# Nanobody substitutions against a Halobacteriales DUF3006 protein

The nanobody covered a patch of strands, a loop and a helix on a DUF3006 domain-containing protein from unclassified Halobacteriales, where arginines lay among hydrophobic side chains. All structures and outcomes here were predicted by a model, and none was measured.

Target sequence: MVQCWLVERDYGSRNLITLVYATPDGEREHRKEIPVTAIRNGAVTVTAAKAIDETDLTAAADPDRYRQEIERLRDEHEPDDTL

Starting nanobody: QVQLVESGGGLVQAGGSLRLSCAASRSDWGIGLMGWYRQAPGKQRELVADINIDGSTEYADSVKGRFTIARDNAKNTAYLQMNSLKPEDTAVYYCNAFAYRRYFKFLWGQGTQVTVSS

Co-folded model of the target and the binder:
């Protein structure tokens, strides 16, 4: 398990959102699409950080930008903060 | 600070019609899924209808064929046309909307009373 930080969230079509959590060095990510209604009913909570199994991580799409975003997030939030 | 402006509720006789409106006050919030829930006294809040940005809709079985949801994306406003109203439709109707650009959260209106008399 690695503590990963929310570096990207987007609203797409068909009620889907994309959440991207990245490792602190910005080099690996977990990218997932979920129904936005999962937020409304509480099945998913959008937190500043989450513990992610290392086997679920892949190479990050934008490591430099993710490192910068993680630096901002850590300055402004505790890991369990709901965003 | 963050407001959904609801209107259109009231008292109506069974068989009548009402049209609810829900407008987001700020266009820079990026409004995604919009919809209505309703809650009658002593009952749990239930979904009535949803409409996404692309116009796709979902309805509770209890209102299919009687209620129509629509949206005007230029005004960030959703409309619920309620036809063939029944006493069982009496409830407080709550608008909600997902503000994806500013808050990444569902916003809730304060509720509009709809009362259907027999």
């Amino acid at each position: 398990m690695v503590q990963c930080w929310l570096v990207e969230r987007d609203y797409g079509s068909r009620n889907l959102i994309t959440l991207v959590y990245a490792t602190p060095d910005g080099e690996r990510e977990h990218r997932k699409e979920i129904p936005v209604t999962a937020i409304r009913n509480g099945a998913v909570t959008v937190t500043a950080a989450k513990a992610i199994d290392e086997t679920d991580l892949t190479a990050a799409a934008d490591p430099d930008r993710y490192r910068q975003e993680i630096e901002r997030l850590r300055d402004e939030h505790e890991p369990d903060d709901t965003l | 600070q963050v407001q959904l402006v609801e209107s259109g509720g009231g008292l109506v006789q069974a068989g009548g019609s009402l049209r609810l409106s829900c407008a987001a006050s700020r266009s820079d919030w990026g409004i995604g899924l919009m919809g209505w829930y309703r809650q009658a006294p002593g009952k749990q809040r239930e979904l009535v209808a949803d409409i996404n940005i692309d116009g796709s809709t979902e309805y509770a079985d209890s209102v299919k064929g009687r209620f129509t949801i629509a949206r005007d994306n230029a005004k960030n406003t959703a409309y619920l046309q309620m036809n063939s109203l029944k006493p069982e439709d009496t409830a407080v109707y709550y608008c909600n909307a997902f503000a994806y650009r500013r808050y990444f959260k569902f916003l809730w209106g304060q509720g509009t009373q709809v009362t259907v008399s027999s």

Each candidate was compared with the parent sequence, the best design up to that point. Residues belong to the nanobody unless marked as the target's.

## Leucine in place of Phe104

Phe104, in CDR3, lay against target Arg9, Asp10, Ile17 and Leu19. With leucine there, predicted affinity was essentially unchanged, and the parent sequence stayed. Leu104 touched target Arg9, Ile17 and Val46, while Phe98 reached target Ile17 and Tyr103 reached target Leu83, perhaps compensating for the lost ring.

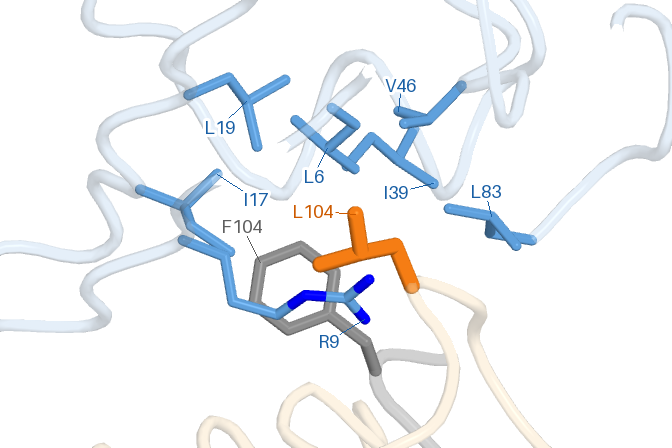
Leucine (orange) in place of Phe104 (gray), with target residues including Arg9, Ile17 and Val46 in blue. Only one of the repeated predictions is pictured each time, with dashes for its possible hydrogen bonds; a bond that most other predictions lack is treated as absent in the text.

## Lysine in place of Leu33, glutamate in place of Tyr100, tryptophan in place of Phe104

Leu33, in CDR1, touched target Asn15 and Val36 and hydrogen-bonded through its backbone to target Tyr11. Tyr100 rested on that same tyrosine, and Phe104 on the target's strands. Predicted affinity fell steeply, and the candidate was dropped. No reliable pose emerged. Burying new charges may have been costly, but the three effects could not be separated.

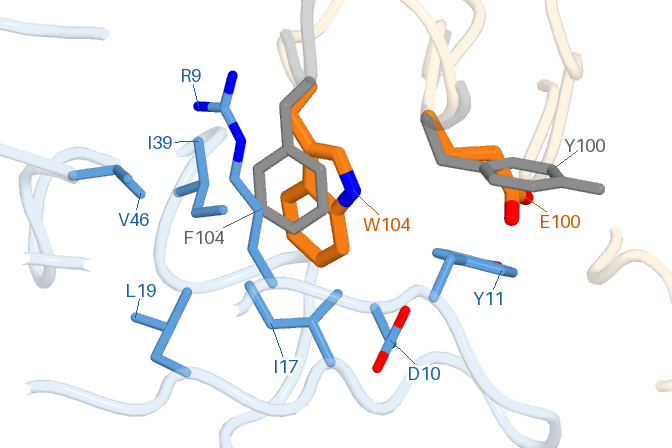
Trp104 and Glu100 overlaid on the parent pose, with target Arg9, Tyr11 and Ile17.

## Arginine in place of Gly30, isoleucine in place of Glu58, leucine in place of Phe104

Gly30 in CDR1 and Glu58 in CDR2 had no lasting target contact, whereas Phe104 covered the strands. Together the substitutions were predicted to stabilize the complex, and this became the parent sequence. Leu104 met target Arg9 and Val46, Phe98 gained target Ile17, and the Arg102 backbone bonded to target Arg9. Leucine alone had been neutral, suggesting a contribution from Arg30 or Ile58, although neither engaged the target steadily.

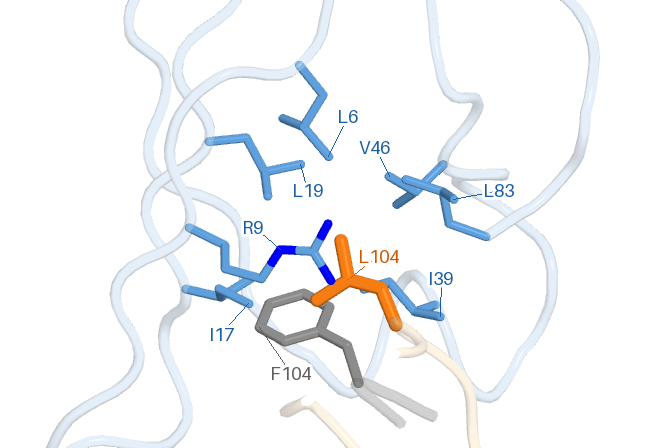
Leucine in place of Phe104, with target Arg9, Ile17 and Val46.

## Proline in place of Leu33

Leu33 sat against target Asn15 and Val36, its backbone bonded to target Tyr11. Proline made binding far less likely, by the model, and was discarded. The nanobody could not be placed with confidence. Proline lacks an amide hydrogen and constrains the backbone, so it may have disrupted both the bond and the packing.

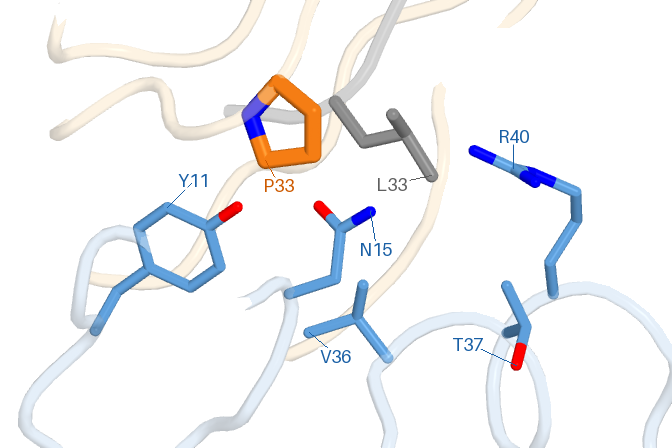
Proline in place of Leu33, with target Tyr11, Asn15 and Val36.

## Asparagine in place of Asp50, tyrosine in place of Phe98, serine in place of Arg102

Asp50, in CDR2, formed a salt bridge with target Arg40. In CDR3, Phe98 nestled among target Tyr11, Ile17, Val36 and Ile39, and the Arg102 backbone bonded to target Arg9. The combination was predicted to destabilize the complex greatly and was not kept. With no dependable pose, the lost charge and a hydroxyl in a hydrophobic site were both plausible causes.

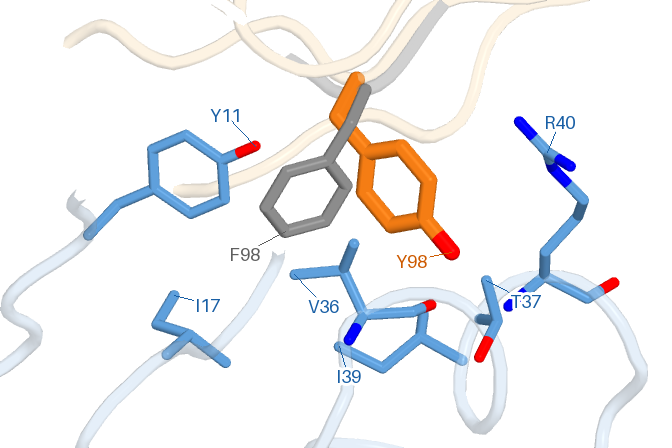
Tyrosine in place of Phe98, overlaid on the parent pose with target Tyr11, Ile17, Val36 and Ile39.

## Arginine in place of Gly32, asparagine in place of Asp50, lysine in place of Tyr100

Gly32 in CDR1 grazed target Tyr11, Tyr100 leaned on it, and Asp50 paired with target Arg40. Predicted affinity dropped sharply, leaving the parent sequence in place. The binding geometry was uncertain. Adding positive charges while removing a negative one probably suited this arginine-bearing surface poorly.

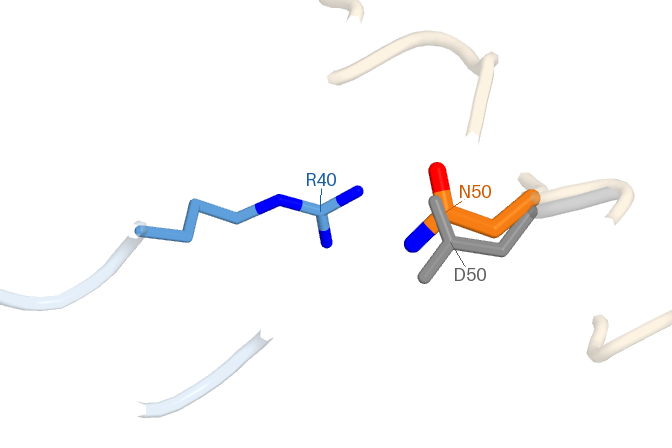
Asparagine in place of Asp50, overlaid on the parent pose with target Arg40.

## Isoleucine in place of Tyr100

Tyr100, in CDR3, rested against target Tyr11. The isoleucine candidate was much less likely to bind, by the model, and was set aside. Ile100 still touched target Tyr11 and added packing and a backbone hydrogen bond with target Arg9, while Arg30 bonded to the backbone of target Tyr11. These gains did not explain the result, though contact between two aromatic rings may have mattered.

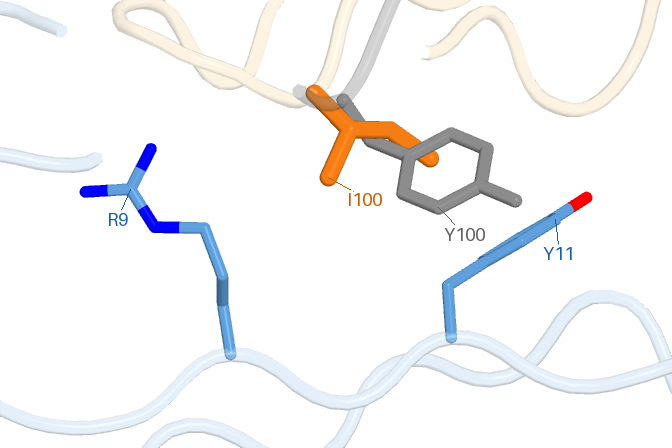
Isoleucine in place of Tyr100, with target Arg9 and Tyr11.

## Glycine in place of Asn52

Asn52, in CDR2, hydrogen-bonded to target Tyr11 and Asn15 and packed against the latter. Predicted affinity rose with glycine, which was carried forward. Gly52 only brushed target Asn15, so the contacts offered no explanation. Removing the side chain may have eased crowding or avoided the cost of stripping water from an amide.

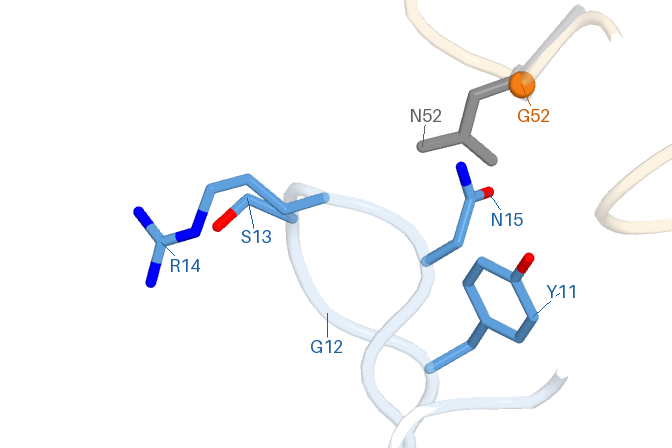
Glycine in place of Asn52, with target Tyr11 through Asn15.

## Arginine in place of Tyr103

Tyr103, in CDR3, lay against the target's terminal Leu83. Arginine was predicted to destabilize the complex and was rejected. It kept that contact, but neighbouring Leu104 lost its own contact with target Leu83. An aromatic ring probably supported this hydrophobic packing better than a flexible, charged chain.

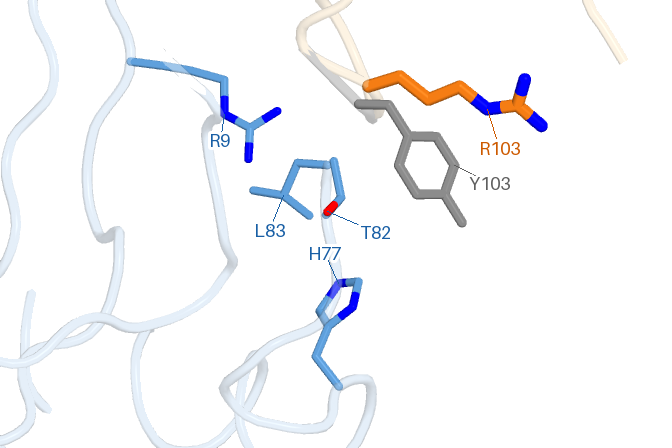
Arginine in place of Tyr103, with target Arg9, Thr82 and Leu83.

## Tyrosine in place of Asn96

Asn96, at the base of CDR3, hydrogen-bonded to target Arg40. Tyrosine brought a large fall in predicted affinity and was not retained. It scarcely reached target Arg40, which also lost its Asp50 salt bridge and Tyr37 packing. Asp50 paired with target Arg14 instead, suggesting that the bulky ring had shifted the interface.

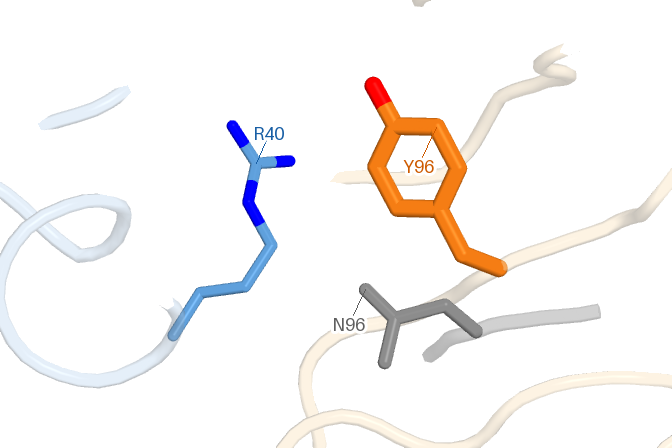
Tyrosine in place of Asn96, with target Arg40.

## Serine in place of Trp29, arginine in place of Lys105

Trp29 in CDR1 made no persistent contact, and Lys105 in CDR3 only skimmed target Leu83. This candidate was more likely to bind, by the model, and became the parent sequence. Ser29 also lacked a steady partner, but Arg105 hydrogen-bonded to the backbone of target Thr82. Arginine's longer reach may have helped, although neither substitution was tested alone.

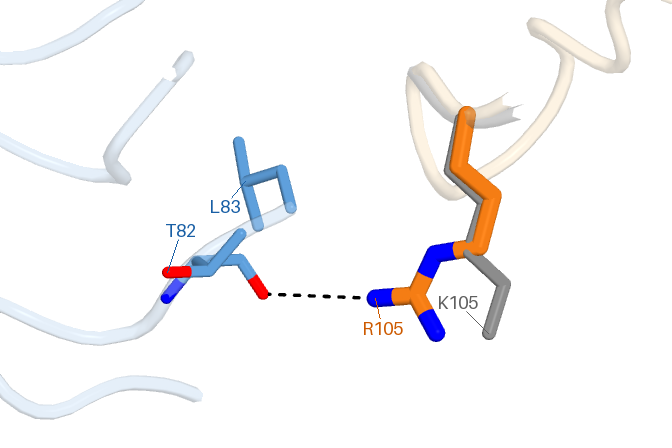
Arginine in place of Lys105, with target Thr82 and Leu83.

## Tryptophan in place of Phe106

Phe106, in CDR3, covered Val36, Ile39 and Arg40 on the target helix. Predicted affinity fell with tryptophan, so phenylalanine stayed. Trp106 added contact with target Thr37 and a hydrogen bond to the backbone of target Val36, but the salt bridge from Asp50 to target Arg40 disappeared. That loss may have outweighed the gains.

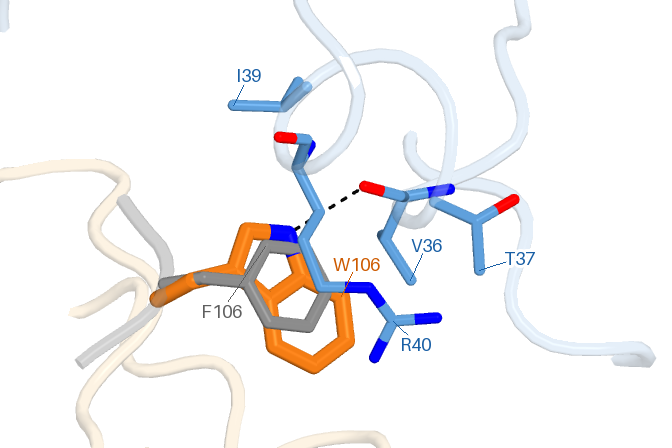
Tryptophan in place of Phe106, with target Val36, Thr37, Ile39 and Arg40.

## Glutamine in place of Asp50, aspartate in place of Phe98

Asp50 paired with target Arg40, and Phe98 bridged the target's strands and helix. The pair of substitutions was predicted to destabilize the complex severely and went no further. No trustworthy pose was found. Losing the salt bridge, burying a carboxylate among hydrophobic residues, or both could have been responsible.

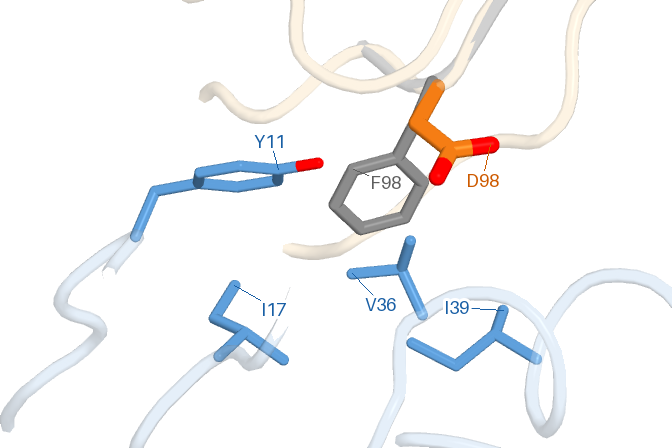
Aspartate in place of Phe98, overlaid on the parent pose with target Tyr11, Ile17, Val36 and Ile39.

## Threonine in place of Asn96

Asn96 supplied a hydrogen bond to target Arg40. Threonine left predicted affinity about level, and the parent sequence stood. Thr96 hardly touched target Arg40, Leu104 gained target Val46, and Arg101 lost its backbone bond to target Arg9. The Asn96 bond therefore seemed dispensable, pointing to bulk as tyrosine's earlier problem.

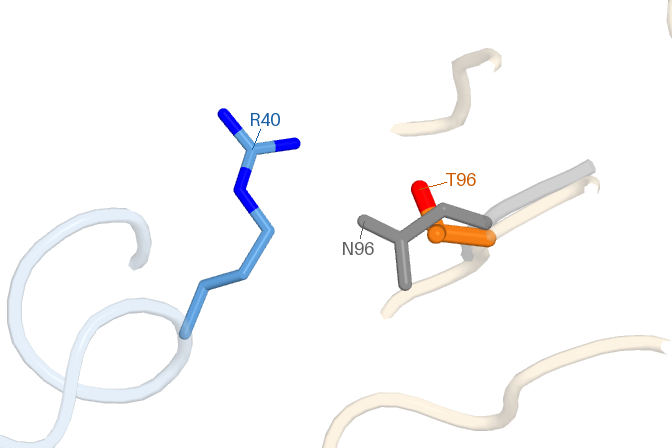
Threonine in place of Asn96, with target Arg40.

## Phenylalanine in place of Leu104

Leu104 now touched target Arg9 and Leu83. Restoring phenylalanine made binding less likely, by the model, so leucine remained. The ring met target Arg9, Asp10 and Ile17 but not target Leu83, and Arg101 lost its backbone bond to target Arg9. Since the two residues had once been interchangeable, the preference probably depended on the intervening substitutions.

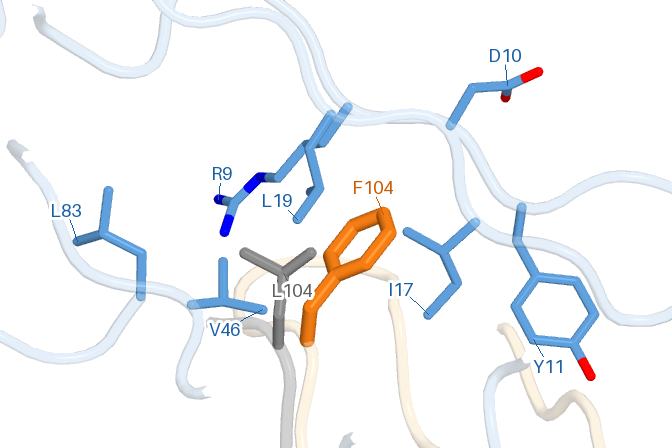
Phenylalanine in place of Leu104, with target Arg9, Asp10, Ile17 and Leu83.

## Glutamine in place of Leu33

Leu33 still contacted target Asn15 and Val36 and bonded through its backbone to target Tyr11. Predicted affinity plunged with glutamine, which was not adopted. The model settled on no convincing pose. Glutamine, unlike proline, has an ordinary backbone, so leucine's hydrophobic side chain itself appeared important.

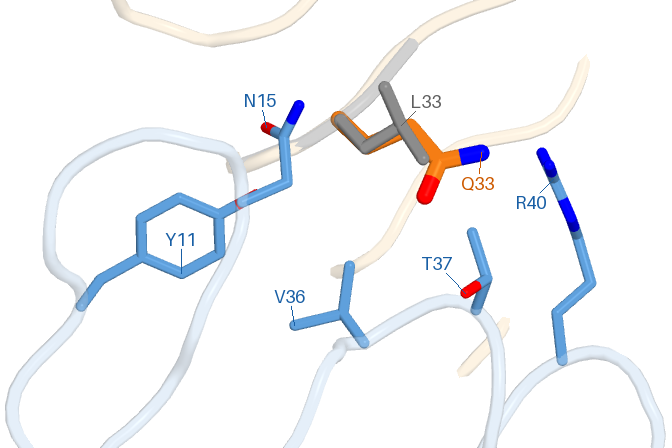
Glutamine in place of Leu33, overlaid on the parent pose with target Tyr11, Asn15 and Val36.

## The resulting design and the target's preferences

The best design carried Ser29, Arg30, Gly52, Ile58, Leu104 and Arg105. Its interface was modelled with confidence, and its predicted affinity was far above that of the starting nanobody.

Final sequence: QVQLVESGGGLVQAGGSLRLSCAASRSDSRIGLMGWYRQAPGKQRELVADIGIDGSTIYADSVKGRFTIARDNAKNTAYLQMNSLKPEDTAVYYCNAFAYRRYLRFLWGQGTQVTVSS

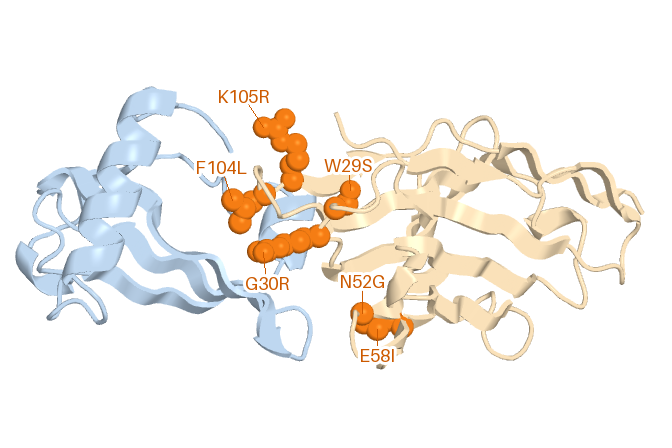
The final complex, with the target pale blue, the nanobody pale orange and the substituted side chains as orange spheres.

The predictions favored a hydrophobic centre, with Leu33, Phe98, Tyr100 and Phe106 spread over target Tyr11, Ile17, Val36 and Ile39. Beside it, they favored an acidic Asp50 facing target Arg40, supported by framework Tyr37 and a small residue at position 96, although Asp50 was never changed alone. Toward the target's terminus, the preferred arrangement put aromatic Tyr103 and aliphatic Leu104 on target Leu83 and Arg105 at target Thr82, while the backbones of Arg101 and Arg102 held target Arg9. Glycine was preferred to asparagine at position 52.

The predictions argued against proline or a polar side chain at position 33, losing the rings at 100 or 103, and added bulk at 96 or 106. Extra contacts did not raise predicted affinity when they came at the expense of the salt bridge to target Arg40.